Substitutions in a nanobody against a cytidine deaminase

Target, a cytidine deaminase from the Terrabacteria group: MILSSEKHEFLIQAAKVAAESAYAPYSNYFVGAAILTESGEIFTGCNIENRVLGGSICAERTAIVKAVSEGHRKFQAIAVHCKNNEGWPCGVCRQFIAEFGLETQIIVESDNKKLVVKKISELLPEKPVGVTT

Starting nanobody: EVQLVESGGGLVQAGESLRLSCAASGSISNIYLSGWYRQPPGKQREGVAAILNRNQKGYAESVKGRFAISKANAKNTVYLQMNSLRPEDTAVYYCKVWTPDDSYWGQGTQVTVSS

Predicted starting complex, target first:
């Protein structure tokens, strides 16, 4: 599904606002995310760090768990914003996003203030898939 | 049709305050994000503040601690309280709102801060 440029801009602006709520006292990397469901609903999230860093939750997962807890399983796009950096998801978050579909678009603002859109499938390493055709 | 009307601009002295309002005329539903932008003389339009439908707020670094965004859902109106104004805050201020299907710009209101 091809989203309009207005929806891309909306999602990235929502992610920017969500990043203001981030709890990141250990890294100072403030990340926000906004996810658009197939039904057109929007959920936002921010990263939440823990003193035990393995207990931290990324912005993307925060948004996804909110949406899934409301019964959503299919997503059109997720925008990710990291203050002072490009906000590409980390490997754990990429796998988490990919669990719900390989066609989900990832929207990030580049250093040039230009929106970059890629499918989650484009951000995964090549790996075997146990598929019988 | 959705029509946004900004008000509250004007000429003030440095250190004074202004409150901008942006009211959506007509029947609009499902505003998810509202924001204020400004265009200083001879410069590109830049973001100032934004507010989500659940009241999460974000600000440009240059205005943090001085400006406050808020909204009144019953009036379909977004506000920008601008305190401790400086000459560099001089600009045309625009509101913008996003719905699930589209976005809408106001026509702008001039804010001029004299030293």
């Amino acid at each position: 599904m091809i989203l309009s440029s207005e929806k891309h801009e909306f999602l990235i602006q929502a992610a920017k606002v969500a990043a203001e709520s981030a709890y990141a006292p250990y890294s100072n990397y403030f990340v926000g995310a906004a996810i658009l469901t197939e039904s057109g609903e929007i959920f936002t999230g921010c990263n939440i760090e823990n003193r035990v860093l393995g207990g931290s939750i990324c912005a993307e997962r925060t948004a996804i768990v909110k949406a899934v807890s409301e019964g959503h399983r299919k997503f059109q796009a997720i925008a990710v914003h990291c203050k002072n950096n490009e906000g590409w998801p980390c490997g754990v978050c990429r796998q988490f996003i990919a669990e719900f579909g390989l066609e989900t678009q990832i929207i990030v603002e580049s250093d040039n203030k230009k929106l970059v859109v890629k499918k989650i499938s484009e951000l995964l390493p090549e790996k075997p898939v146990g598929v019988t055709t | 049709e959705v029509q946004l009307v900004e008000s509250g601009g004007g000429l003030v002295q440095a250190g004074e305050s202004l409150r901008l309002s942006c009211a959506a005329s007509g029947s609009i539903s499902n505003i998810y994000l509202s924001g204020w932008y400004r265009q200083p003389p001879g410069k590109q339009r830049e973001g100032v503040a934004a507010i989500l439908n659940r009241n999460q707020k974000g600000y440009a670094e240059s205005v943090k601690g001085r400006f406050a965004i808020s909204k009144a859902n019953a009036k379909n109106t977004v506000y920008l309280q601008m305190n401790s104004l400086r000459p560099e805050d001089t600009a045309v201020y625009y509101c913008k709102v996003w719905t699930p299907d589209d976005s809408y710009w106001g026509q702008g209101t001039q804010v001029t801060v004299s030293s």

The site spans a target helix running from E6 to S21 and a neighboring strand that includes I42. Initially, binder Y32, L33 and W98 rest against target F10, binder L52 covers target A14 and V17, and binder K64 forms a salt bridge with target E20.

Every structure and effect here is computed, and none rests on a binding measurement. Numbering is sequential along each chain, not by an antibody scheme. Substitutions are always in the binder, and each variant is built on and compared with the reference, the best design so far.

Problem: L52 in CDR2 packs against target A14 and V17, and S103 in CDR3 hydrogen-bonds to target E6. What do L52Y and S103P do together?

Solution: The variant underperforms badly in silico and cannot be placed reliably on the target. Tyrosine may crowd the helix, and proline removes a hydroxyl while constraining the loop. Either could be responsible.

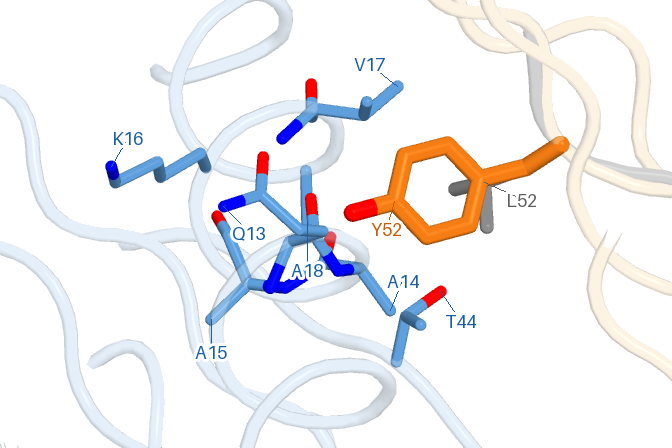
L52Y laid onto the earlier design's pose near target A14, V17 and T44, with the old side chain gray, the new one orange and target residues blue. Only one of the repeated predictions is pictured each time, with dashes for its possible hydrogen bonds; the text counts only contacts that most of the models share.

Problem: D101 in CDR3 has no lasting contact with the target. What is the effect of D101N?

Solution: Predicted affinity is essentially unchanged, and the reference stays. Asparagine finds no steady partner either, so the charge here appears to matter little.

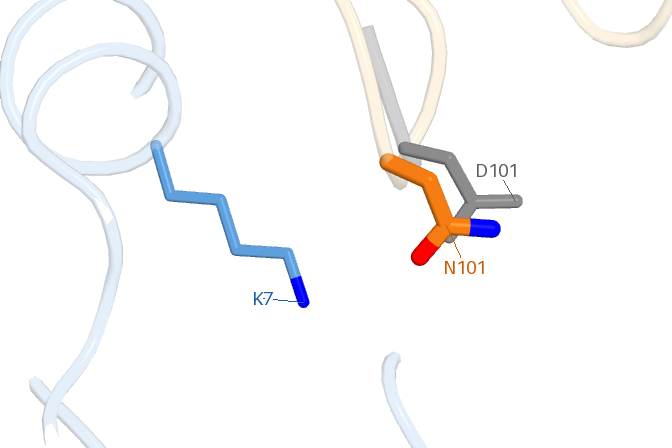
D101N near target K7.

Problem: In CDR2, K57 grazes target V17 and E20, and Y59 grazes E20. How does K57E with Y59D fare?

Solution: The predicted effect is strongly negative, and no dependable binding mode emerges. Two new carboxylates near target E20 plausibly repel it.

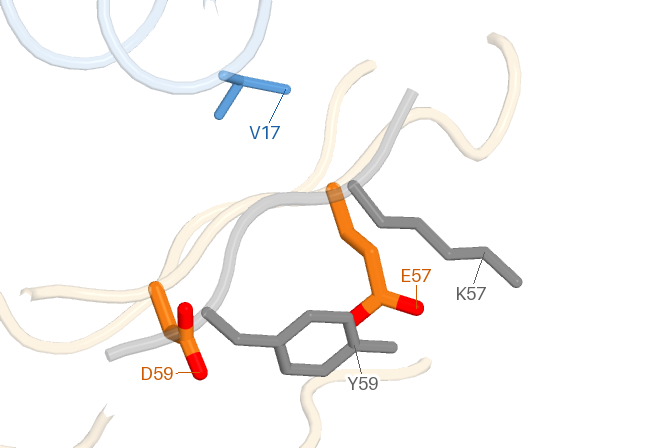
K57E and Y59D near target V17.

Problem: Y32 in CDR1 packs against target F10 and I42, while S103 hydrogen-bonds to target E6. What follows from Y32Q with S103L?

Solution: The pair is expected to enhance affinity and becomes the reference. The binder shifts. Q32 lies against target E41 and I42 and hydrogen-bonds to the I42 backbone, while L103 packs against target E6, K7 and F10. Binder Y37 and K96 reach F10 and L52 reaches target T44, though L33 and W98 leave target Q13. A polar anchor on the strand and a nonpolar contact on the helix may both contribute.

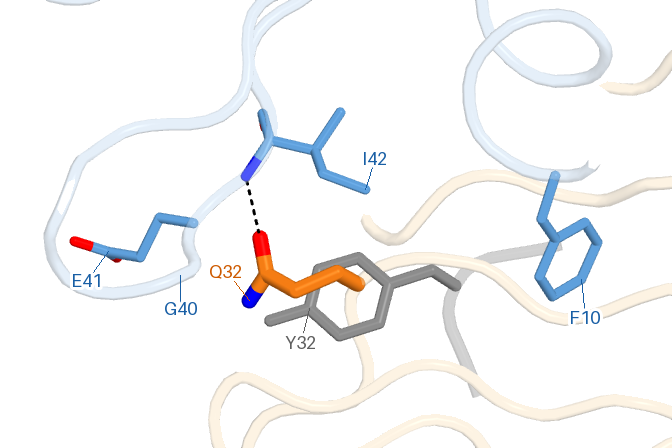
Y32Q beside target F10, G40, E41 and I42.

Problem: Q32 holds the target strand at E41 and I42, and K96 in CDR3 lies against target F10. What happens with Q32L and K96N?

Solution: The variant is computed to be highly unfavorable. N96 still meets F10 and L32 still meets I42, but leucine's side chain cannot make the backbone hydrogen bond. Binder Q56 also loses target V17. The missing bond is a likely cause, although K96N may share the blame.

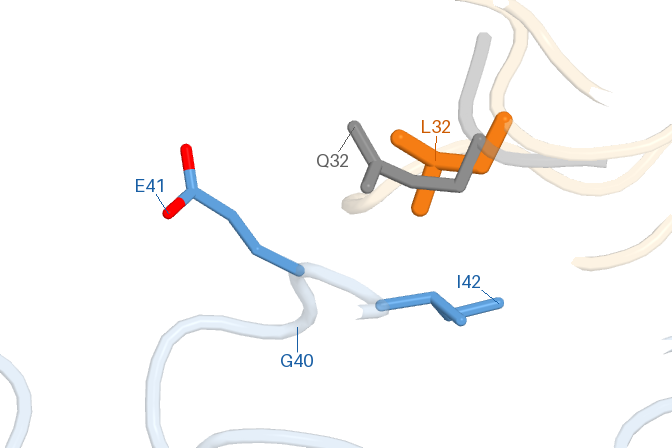
Q32L beside target G40, E41 and I42.

Problem: S34 in CDR1 only brushes target F10. What does S34A do?

Solution: It outperforms the reference in silico and replaces it. A34 is just as peripheral, so its own contacts do not explain the gain. Elsewhere, binder N53 gains a hydrogen bond to the target I42 backbone and K96 packs against target E6, perhaps because the loops settle differently.

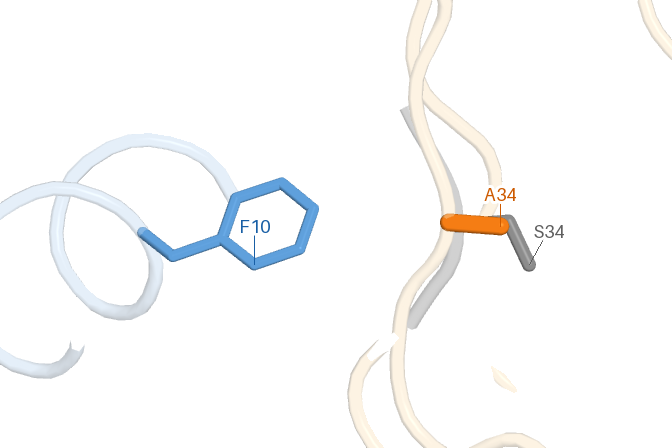
S34A near target F10.

Problem: Q32 packs against target E41 and I42 and bonds to the I42 backbone. How does Q32F compare?

Solution: It is expected to reduce affinity sharply. F32 packs against both residues, but the hydrogen bond disappears, as does the one from binder N53. This single substitution suggests that the strand needs a polar partner that nonpolar bulk cannot replace.

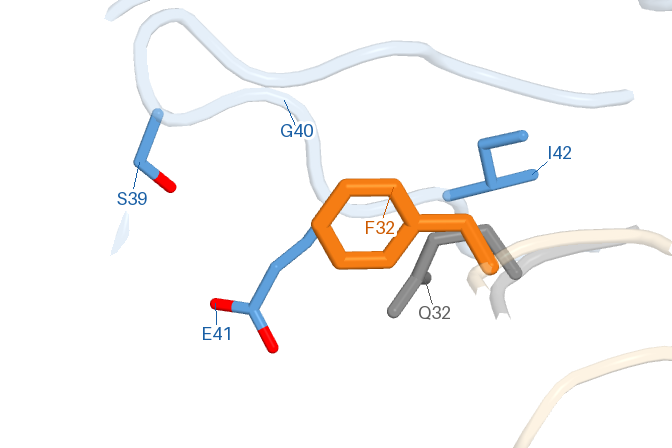
Q32F beside target S39, G40, E41 and I42.

Problem: Q56 in CDR2 packs against target V17 and hydrogen-bonds to its backbone and to S21. P100 in CDR3 rests on target G40. What about Q56I with P100I?

Solution: The predicted effect is negative. I100 touches target G40 and E41, but I56 only skims V17 and S21, and binder N53 loses its bond to the strand. The added packing probably fails to repay the lost hydrogen bonds.

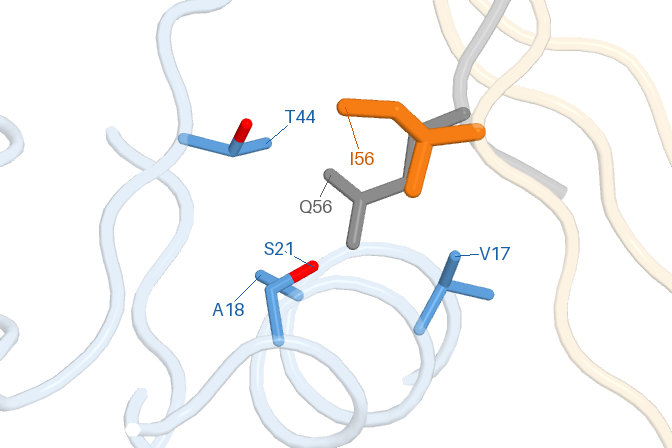
Q56I near target V17, A18, S21 and T44.

Problem: W98 in CDR3 packs against target K7, F10, L11, L36 and I42. What is the result of W98E?

Solution: This substitution is computed to be very unfavorable, leaving no trustworthy model of the complex. Tryptophan fills a largely hydrophobic patch between helix and strands, where a smaller, charged glutamate would probably leave a gap and be costly to bury.

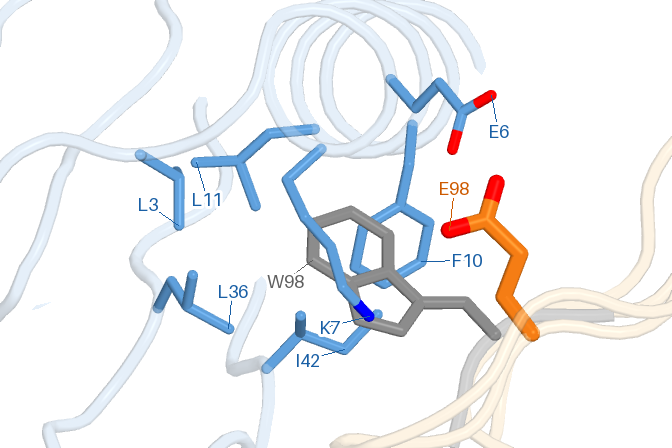
W98E among target K7, F10, L11, L36 and I42.

Problem: Q56 bonds to target V17 and S21, and P100 sits against target G40. How do Q56R and P100G perform?

Solution: They underperform by a wide margin in silico. R56 keeps a hydrogen bond to S21 but gives up V17, and G100 makes only faint contact with target K7 and G40. Arginine may be too long for the spot, and glycine may loosen CDR3.

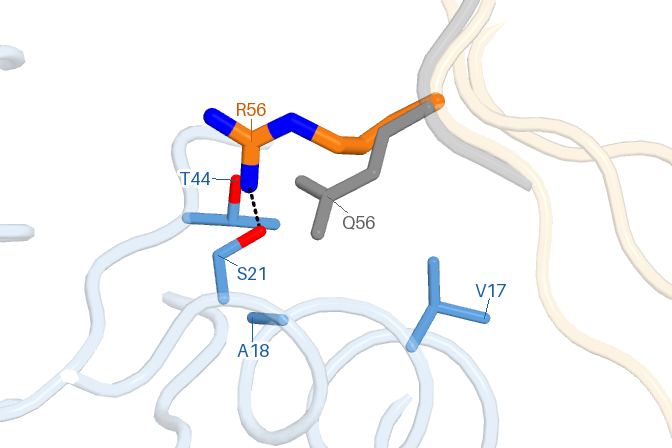
Q56R near target V17, A18, S21 and T44.

Problem: L52 packs against target A14, V17 and T44, and G58 in CDR2 brushes V17. What comes of L52F with G58D?

Solution: The predicted effect is severely negative, and the binder's placement becomes uncertain. As with tyrosine, a ring at 52 may not fit. Aspartate at 58 could also crowd target V17 or repel E20.

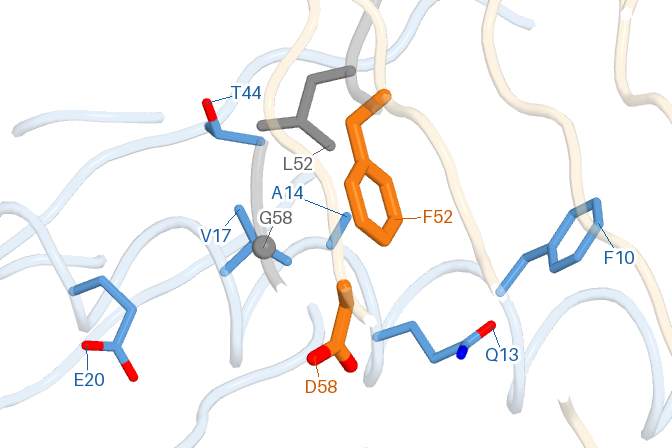
L52F and G58D near target A14, V17, E20 and T44.

Problem: V97 in CDR3 hardly reaches target F10, whereas L103 packs against target E6, K7 and F10. What do V97Y and L103I do?

Solution: They are expected to reduce affinity. Y97 stays marginal and I103 keeps the same partners, but binder Y37 loses F10. A subtle change of shape may be responsible, though the contacts do not show which substitution matters.

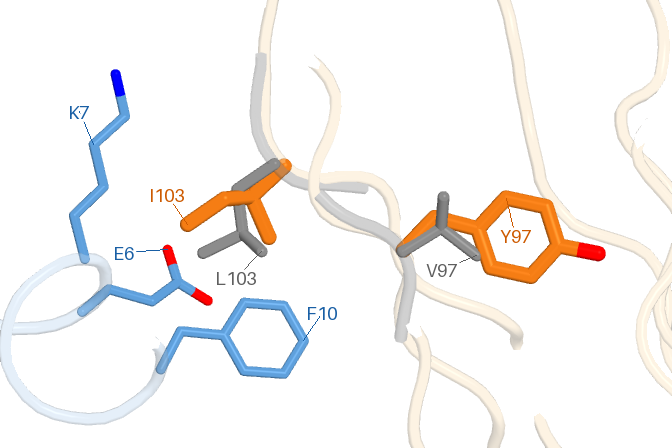
L103I and V97Y near target E6, K7 and F10.

Problem: L52 covers target A14, V17 and T44, and P100 covers target G40. How does L52D with P100A fare?

Solution: The variant is computed to be strongly unfavorable. Both new side chains make only glancing contact, and binder N53 and Q56 lose their hydrogen bonds to the target backbone. A short carboxylate likely suits this mostly nonpolar surface poorly, and alanine may weaken the CDR3 contact.

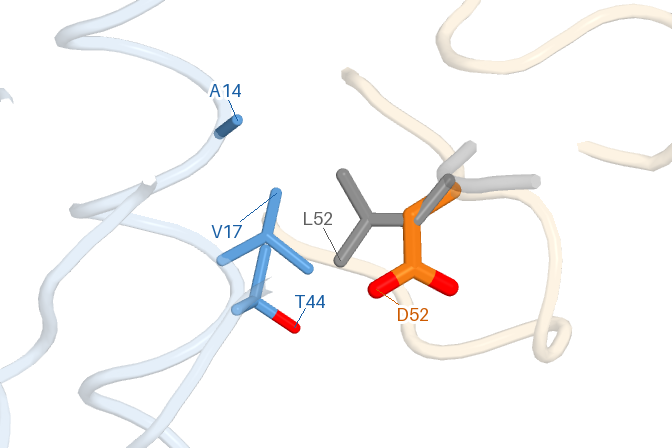
L52D near target A14, V17 and T44.

Problem: N53 in CDR2 hydrogen-bonds to the target I42 backbone, and L103 packs against target E6, K7 and F10. What is the effect of N53R with L103A?

Solution: The pair underperforms in silico. R53 merely brushes target E41 and I42, A103 scarcely reaches E6, and binder Y37 loses F10. The lost bond and the reduced packing probably both count.

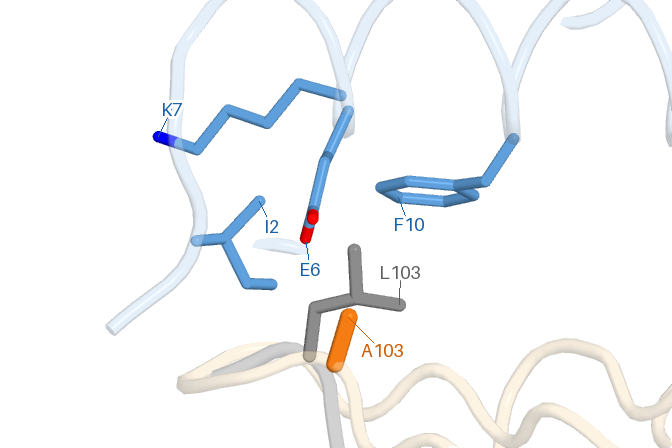
L103A near target E6, K7 and F10.

Problem: A50 and K57 in CDR2 each graze target V17. What follows from A50Y with K57T?

Solution: The predicted effect is positive, and this variant becomes the reference. Y50 packs against target F10 and Q13, while T57 remains peripheral. The ring plausibly fills space that alanine leaves open, but the contribution of K57T is not separated out.

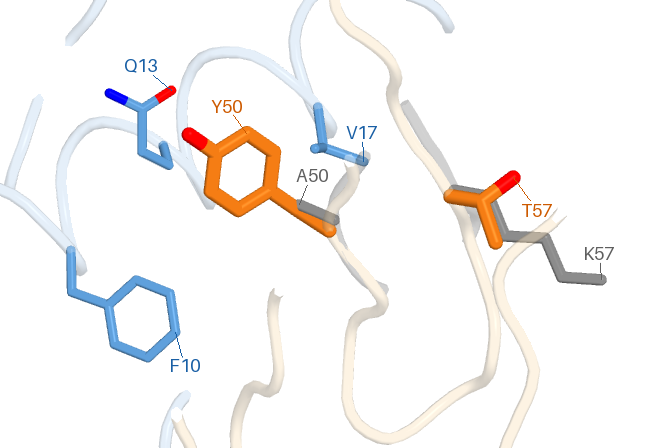
A50Y and K57T near target F10, Q13 and V17.

Problem: Y50 packs against target F10 and Q13, and Q56 bonds to target V17 and S21. What happens with Y50A and Q56R?

Solution: The variant is expected to reduce affinity. A50 gives up the ring's packing, R56 again retains only the S21 bond, and binder R54 loses a salt bridge to target E70. Any of these losses could contribute.

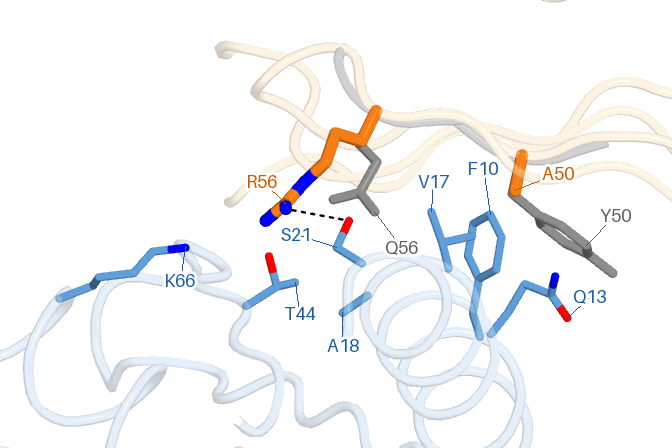
Q56R and Y50A near target F10, Q13, V17 and S21.

The best design carries Y32Q, S34A, A50Y, K57T and S103L, and it far outperforms the starting nanobody in silico, with a confidently modelled interface.

Final nanobody: EVQLVESGGGLVQAGESLRLSCAASGSISNIQLAGWYRQPPGKQREGVAYILNRNQTGYAESVKGRFAISKANAKNTVYLQMNSLRPEDTAVYYCKVWTPDDLYWGQGTQVTVSS

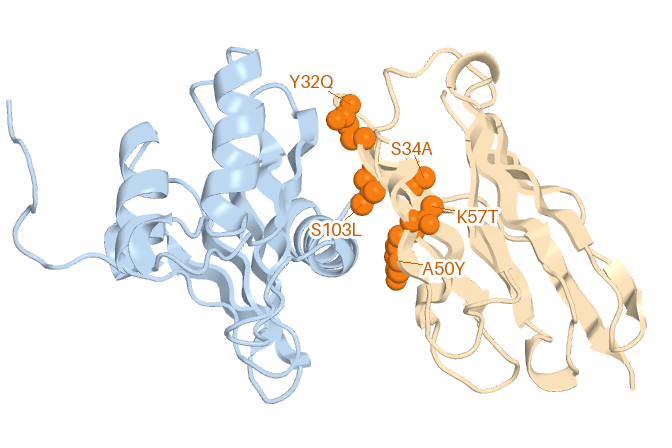
The final complex, with the target pale blue, the binder pale orange and side chains that differ from the start as orange spheres.

The predictions favor a hydrophobic center around target F10, built from binder W98, L103, Y50, L33 and Y37. Beside it, they favor a medium-sized aliphatic residue, L52, over target A14 and V17, and the small A34 in CDR1.

At the edges, they favor neutral amides that reach the target backbone: binder Q32 and N53 at I42, and Q56 at V17. Binder P100 rests on target G40, while binder K96 and R54 form salt bridges with target E9 and E70. The clearest things to avoid are a charge in place of W98 and a nonpolar ring in place of Q32. Rings or acids at binder position 52, acids near target E20, and replacements for binder Q56 or P100 also look unfavorable, though that evidence comes only from paired substitutions.